# Fitting a minibinder to an RsbRD N-terminal domain protein

The surface covered by the binder is made of helices and neighbouring loops, with nonpolar side chains lying among polar and charged ones. It belongs to a bacterial target, the RsbT co-antagonist protein RsbRD N-terminal domain-containing protein.

Target sequence: MTLETKLAERKEELSEKWADLILQTYPKETQKIWGRQKDRFQNPVGAAIVEATRELLELIIQWQDADKIAAELDRLIRIRSVQDFTPSQAISFVFLLKKLFRDEFFSTMKADGALEDLLRFEAKIDNLAMMSFDIYSKGREQIFRLRVDEVKRAQSSLLRKAGLVADVTVEPSTD

Starting binder, a helical chain of 64 residues: SKLKRQLFLTLIIVLEDEIEKIPGFDMEEIKRRAFSPNLDLEEFFKEVGFPKEKRKFAKKILSQ

The two are predicted to dock like this:
Amino acid sequence: MTLETKLAERKEELSEKWADLILQTYPKETQKIWGRQKDRFQNPVGAAIVEATRELLELIIQWQDADKIAAELDRLIRIRSVQDFTPSQAISFVFLLKKLFRDEFFSTMKADGALEDLLRFEAKIDNLAMMSFDIYSKGREQIFRLRVDEVKRAQSSLLRKAGLVADVTVEPSTD
Amino acid sequence: SKLKRQLFLTLIIVLEDEIEKIPGFDMEEIKRRAFSPNLDLEEFFKEVGFPKEKRKFAKKILSQ
Repeated sequence: MTLETKLAERKEELSEKWADLILQTYPKETQKIWGRQKDRFQNPVGAAIVEATRELLELIIQWQDADKIAAELDRLIRIRSVQDFTPSQAISFVFLLKKLFRDEFFSTMKADGALEDLLRFEAKIDNLAMMSFDIYSKGREQIFRLRVDEVKRAQSSLLRKAGLVADVTVEPSTD
Repeated sequence: SKLKRQLFLTLIIVLEDEIEKIPGFDMEEIKRRAFSPNLDLEEFFKEVGFPKEKRKFAKKILSQ
């Protein structure tokens, strides 16, 4: 049985475990809110994390469409990029997948004489980490641009109010 | 606050597909509001017609 077949048979279980590991990277208070309900009505953020890990895991098992892999990574990383994480914390979820696969498959793959398949798959996970770094860096630049744009708007509004005050203080003696 | 801004941006990202269906919605403008000193989530939801079933969760998060 190939590693990809083993992954496909346990895809739902593995994606849930990966999502739980991701949620554990958040503060305990956030975990209470985002981790308790999987219902999209009650917990759209927790549901989005679970859905993203499921879709991403399915895509990396096949490893056939780099653009779709990048798109699902982008969705998950955008959520993490607006948190109070260091860069390493924000992309750490990719290495949690590597840890999960070792915990679940190392002994079995060793006994089957198939460890090379696991190691080769970990090289794919390393590529995900590199993609995640690039996506994260772009997302942080966009957040910073939004902060700068808001400062510029506040300055423009202040300058217009100062001009209006100046206009009022120059009263014509007409009436 | 910083925490309220983070939660607001998170919710907007997660619900992007629903928000994009609202006529006249501009995601860049919505994200910019998170940095405004006058962020009022309830007034924002009413102004743009944000899905009612999502409002309870958003209010719960942002009242933290």

All structures and effects on binding described here are computed predictions, not laboratory measurements. Each candidate is made from the running best and compared with it. Mutations always refer to the binder.

## 1. Val14Lys and Lys54Trp

Val14Lys in helix 1 is paired with Lys54Trp in helix 4, and the predicted effect is negative. Neither the starting design nor this candidate is placed reliably on the target, so contacts cannot explain the result. Replacing a small nonpolar side chain with a charged one may be costly, but the two mutations are not separated.

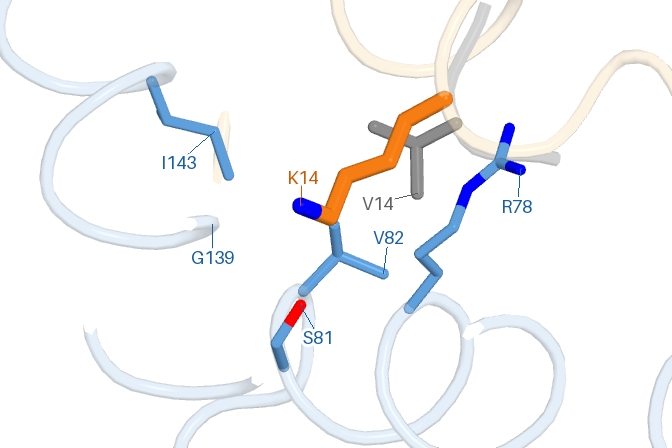
Val14Lys near target Arg78, Val82 and Ile143, with the old binder overlaid on the new pose, the old side chain gray, the new one orange and target residues blue. These views use one predicted model apiece and draw its polar contacts as dashes; the discussion ignores those that don't recur across predictions.

## 2. Ile13Glu and Phe57Val

Together, Ile13Glu in helix 1 and Phe57Val in helix 4 have a negative predicted effect. Both reduce nonpolar surface, which could matter for folding or binding, though the binder's position remains uncertain.

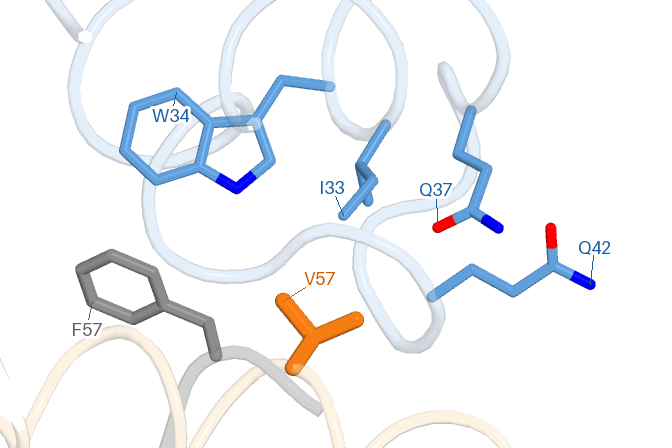
Phe57Val near target Ile33, Trp34 and Gln42, with the old binder overlaid on the new pose.

## 3. Gln64Ile

For Gln64Ile, at the binder's C-terminus, the predicted effect is neutral. Exchanging an amide for a branched hydrocarbon yields no dependable binding arrangement, and the glutamine stays.

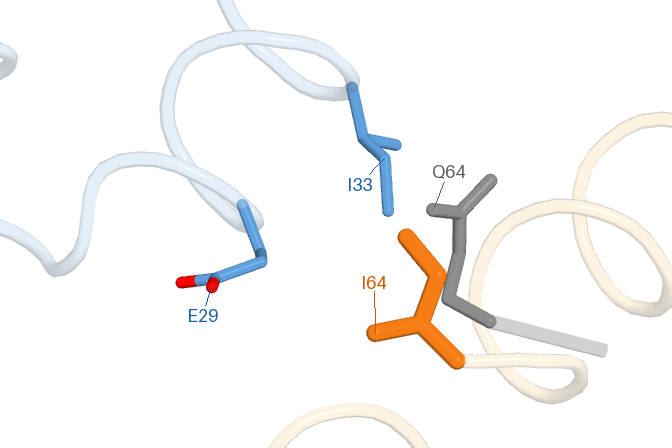
Gln64Ile beside target Glu29 and Ile33.

## 4. Glu16Trp and Phe35Glu

This candidate combines Glu16Trp in helix 1 with Phe35Glu in helix 2; the predicted effect is negative. One site trades an acid for an aromatic group and the other does the reverse. Without a trustworthy complex, the cause stays open.

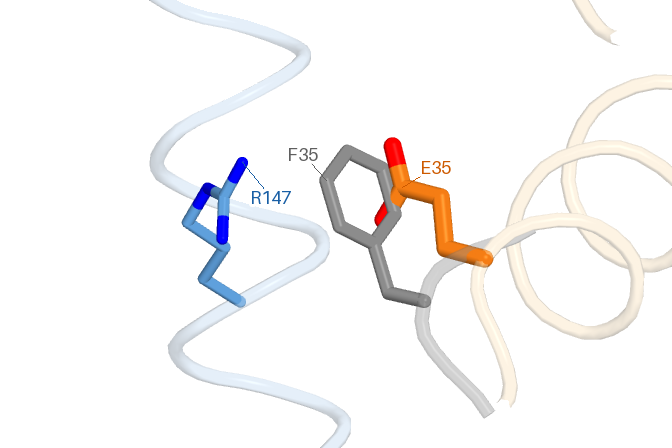
Phe35Glu near target Arg147, with the old binder overlaid on the new pose.

## 5. Arg5Asp and Glu53Tyr

Arg5Asp in helix 1 and Glu53Tyr in helix 4 give a negative predicted effect. Docking is too uncertain to interpret. Aspartate's poor fit in helices is one possible cause, and the loss of the acid at position 53 is another.

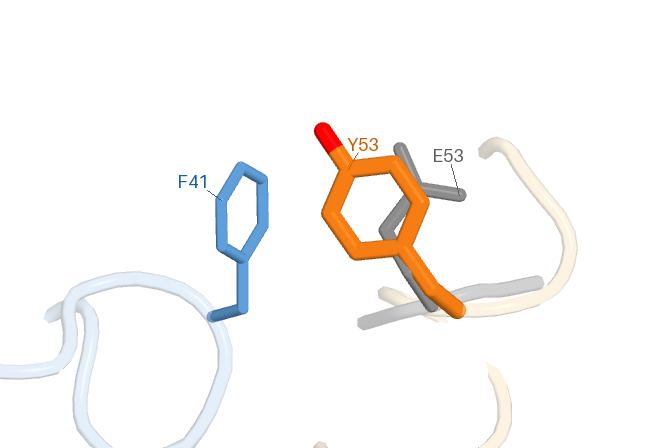
Glu53Tyr beside target Phe41.

## 6. Arg5Glu

With Arg5Glu alone, the predicted effect is neutral, and the binder's placement is still unresolved. Charge reversal here appears tolerable, which suggests that the previous candidate suffers from aspartate specifically, from Glu53Tyr, or from their combination.

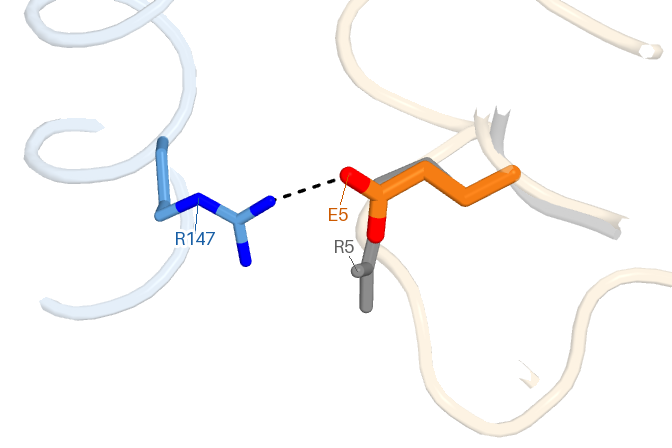
Arg5Glu beside target Arg147.

## 7. Ile13Gly

The predicted effect of Ile13Gly is negative. No reliable contacts are available, but glycine removes a nonpolar side chain and tends to loosen helices. A preference for nonpolar bulk at this point in helix 1 would also fit candidate 2.

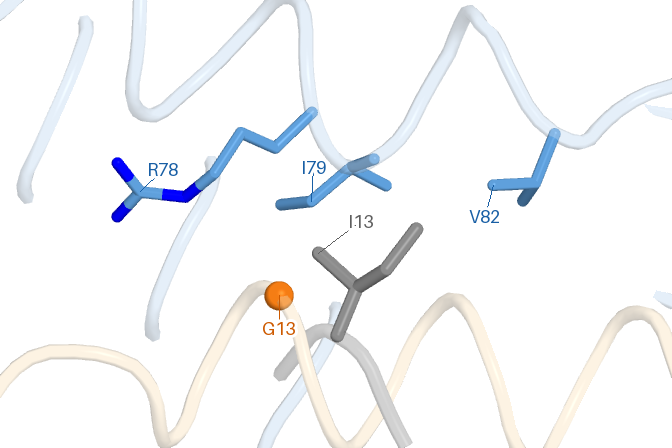
Ile13Gly beside target Arg78, Ile79 and Val82.

## 8. Gln6Thr

Gln6Thr shortens a polar side chain in helix 1, with essentially no predicted effect. Neither version settles convincingly on the target, and the mutation is not kept.

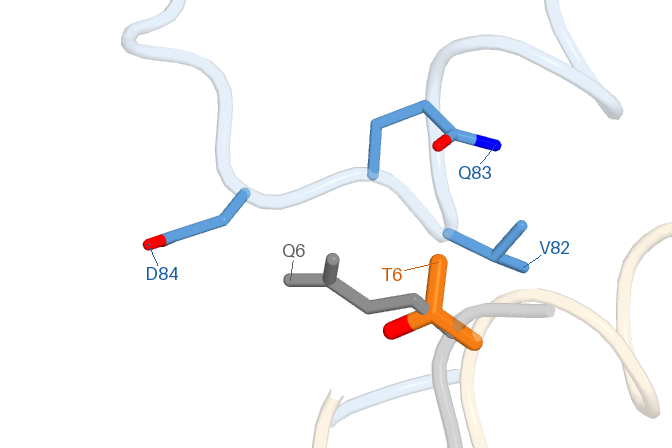
Gln6Thr beside target Val82, Gln83 and Asp84.

## 9. Lys46Arg

In helix 3, Lys46Arg is neutral in its predicted effect. The positive charge is conserved and the complex remains poorly defined. The starting design is still the running best.

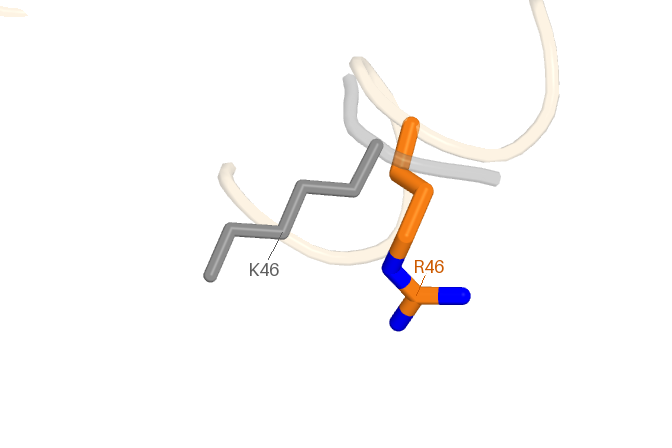
Lys46Arg, with no target residue near enough to show.

## 10. Lys31Glu

Lys31Glu reverses a charge in helix 2, and the predicted effect is positive. The binder now takes up a credible position, in which its Glu31 forms a hydrogen bond with target Gln142.

That bond need not be the whole explanation. This region of the target carries several arginines, so simply removing the lysine may relieve repulsion. The candidate becomes the running best.

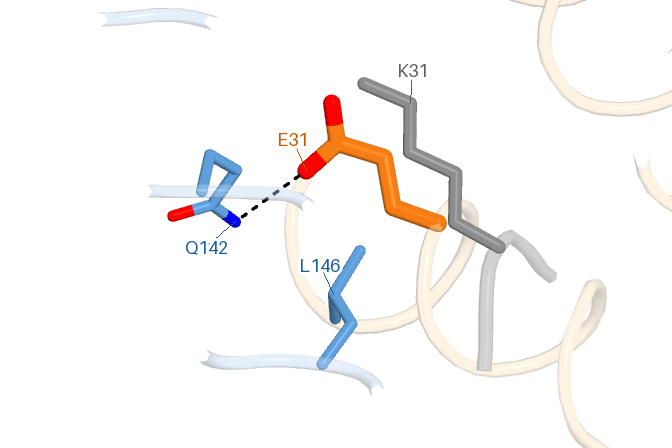
Lys31Glu beside target Gln142 and Leu146.

## 11. Lys54Tyr

A positive predicted effect follows from Lys54Tyr in helix 4. The lysine rests against target Phe41, whereas the tyrosine meets both Phe41 and Pro44. Aromatic rings pair well with phenylalanine and proline, which plausibly accounts for the gain.

Helix 1 also adjusts. Binder Gln6 gains contact with target Val82, and binder Leu7 with target Thr30 and Ile33. Meanwhile, binder Arg5 loses its salt bridge to target Glu150, Leu9 its contact with target Ile143, and Thr10 its hydrogen bond to target Gln83. Tyr54 is carried forward.

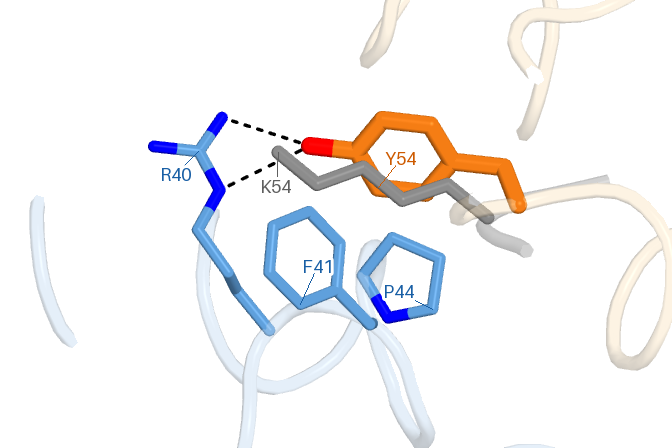
Lys54Tyr beside target Arg40, Phe41 and Pro44.

## 12. Ile12Leu and Phe57Tyr

When Ile12Leu in helix 1 accompanies Phe57Tyr in helix 4, the predicted effect is positive. Position 12 has no persistent target contact in either form. Binder Phe57 lies against target Ile33, Gln42 and Pro44; in this comparison, tyrosine gives up Ile33, keeps the others and hydrogen-bonds to the backbone of target Trp34.

The added hydroxyl is an attractive explanation, since it supplies a polar anchor while preserving the ring. Leu12 could nevertheless contribute through the binder's own fold. Both mutations enter the running best.

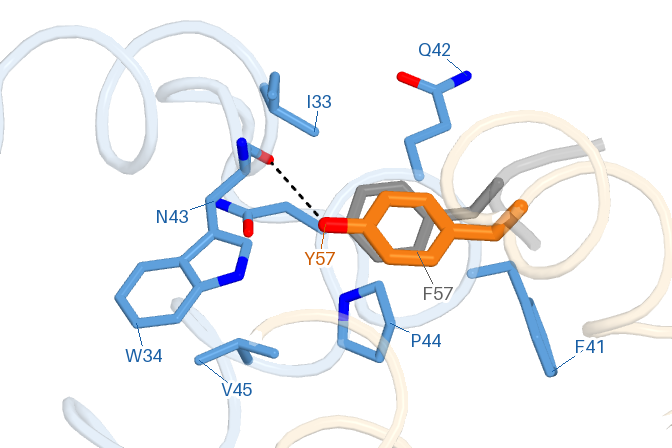
Phe57Tyr among target Ile33, Trp34, Gln42 and Pro44.

## 13. Lys2His and Lys60Val

Lys2His in helix 1 and Lys60Val in helix 4 have a strongly negative predicted effect. Binder Lys2 forms a salt bridge with target Asp84, and binder Lys60 donates a hydrogen bond to the backbone of target Ile33. Neither replacement stays in touch with the target: histidine is shorter and mostly uncharged, and valine's side chain cannot hydrogen-bond.

New contacts elsewhere, including a hydrogen bond from binder Thr10 to target Gln83, apparently fail to compensate. Either mutation could dominate the loss, and both lysines are retained.

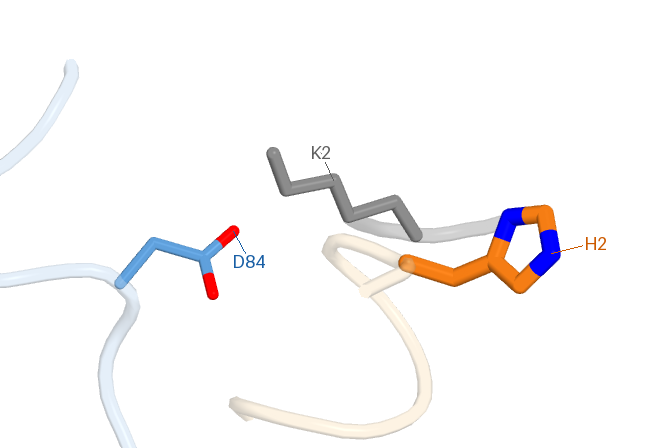
Lys2His beside target Asp84.

## 14. Leu3Lys

For Leu3Lys, early in helix 1, the predicted effect is strongly negative. The leucine leans on target Glu29. Lysine might seem a natural partner for that acid, yet it makes no lasting target contact.

Binder Leu7 also parts from target Ile33 and Trp34, and binder Gln6 from target Val82, while binder Ile13 and Phe35 gain contacts. The leucine probably helps seat the beginning of the helix, and it stays.

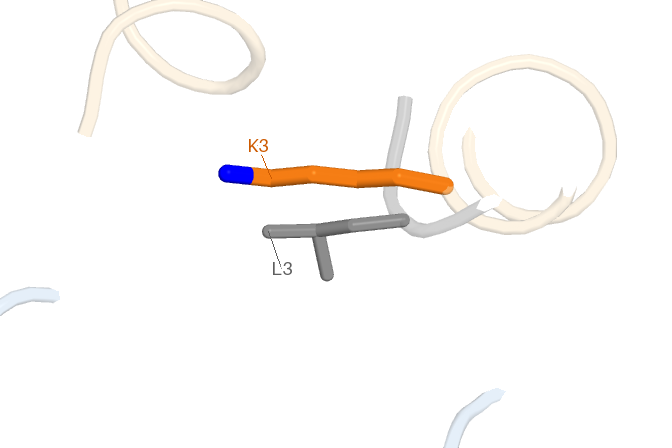
Leu3Lys, with the old binder overlaid on the new pose and no target residue near enough to show.

## 15. Glu31Val

Glu31Val, in helix 2, produces a positive predicted effect. In the running best, Glu31 by now forms a salt bridge with target Arg78; valine instead sits against target Leu146. Nearby, binder Glu28 and Arg32 gain salt bridges to target Arg145 and Glu150 respectively, and binder Phe35 meets target Arg147.

At position 31, glutamate thus improves on lysine, and valine on glutamate. A reasonable inference is that positive charge suits the site poorly, while nonpolar packing lets neighbouring residues supply the ion pairs. Val31 is carried forward.

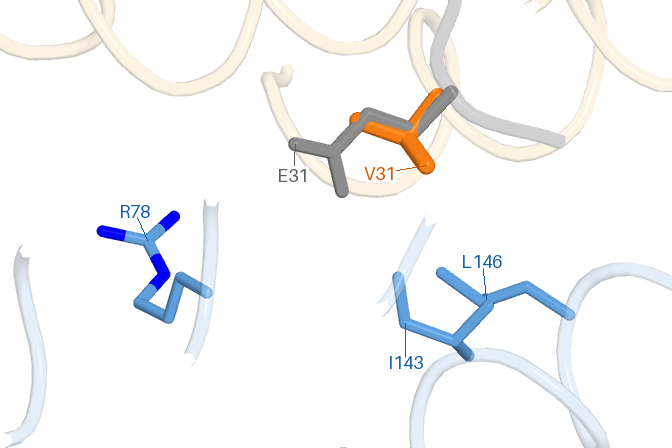
Glu31Val beside target Arg78, Ile143 and Leu146.

## 16. Phe35Ala

Phe35Ala removes a ring from helix 2, and the predicted effect is neutral. The phenylalanine covers target Ile143, Leu146 and Arg147, contacts that alanine does not maintain. Binder Lys2, Thr10 and Val31 also lose some packing.

However, binder Gln6 gains a hydrogen bond to target Asp84, and binder Leu9 and Ile13 reach target Leu146 and Ile79 respectively. This redistribution may offset the losses. The running best keeps Phe35.

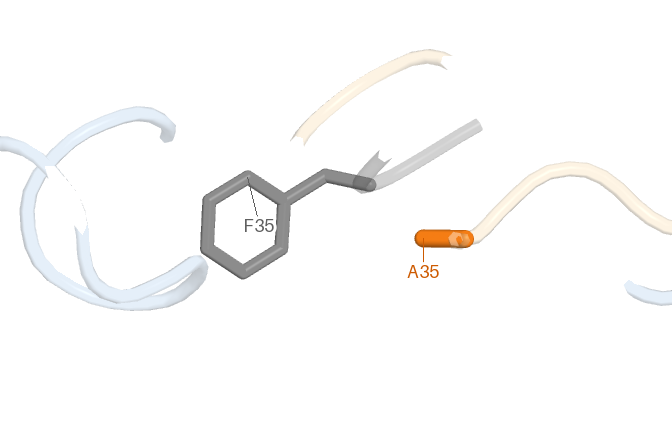
Phe35Ala, with the old binder overlaid on the new pose and no target residue close enough to draw.

## The resulting design

Candidate 15 is the best overall, differing from the start by Ile12Leu, Lys31Val, Lys54Tyr and Phe57Tyr. The combined predicted effect is strongly positive, and the interface is modelled with confidence.

Final sequence: SKLKRQLFLTLLIVLEDEIEKIPGFDMEEIVRRAFSPNLDLEEFFKEVGFPKEYRKYAKKILSQ

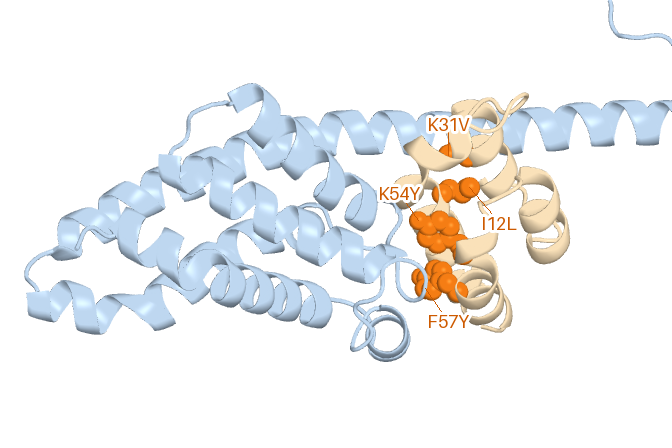
The whole final complex, with the target pale blue, the binder pale orange and side chains that differ from the start as orange spheres.

## What this target wants from a binder

The predictions favor a largely nonpolar face on helix 1. Binder Leu7, Thr10, Leu11 and Val14 together cover target Ile33, Trp34, Pro44, Val45, Ala48 and Ile79, while binder Leu3 rests on target Glu29. Complementary charges border this face: binder Lys2, Glu16 and Glu18 pair with target Asp84, Arg78 and Arg40 respectively. Most of these roles are read from the modelled structure rather than isolated by mutation.

On helix 4, the favored design sets Tyr54 and Tyr57 around target Phe41 and Pro44, combining ring packing with hydrogen bonds to target Arg40 and Trp34. On helix 2, it presents a small nonpolar residue at position 31 to target Leu146, flanked by an acid at 28 and a base at 32. The ring at position 35 appears dispensable despite its contacts.

The predictions argue against lysine at binder positions 3 and 31, glycine at 13, and the joint replacement of Lys2 and Lys60 with histidine and valine. An opposite charge nearby on the target is not sufficient reason to choose a charged side chain: at both 3 and 31, a nonpolar one is predicted to serve better.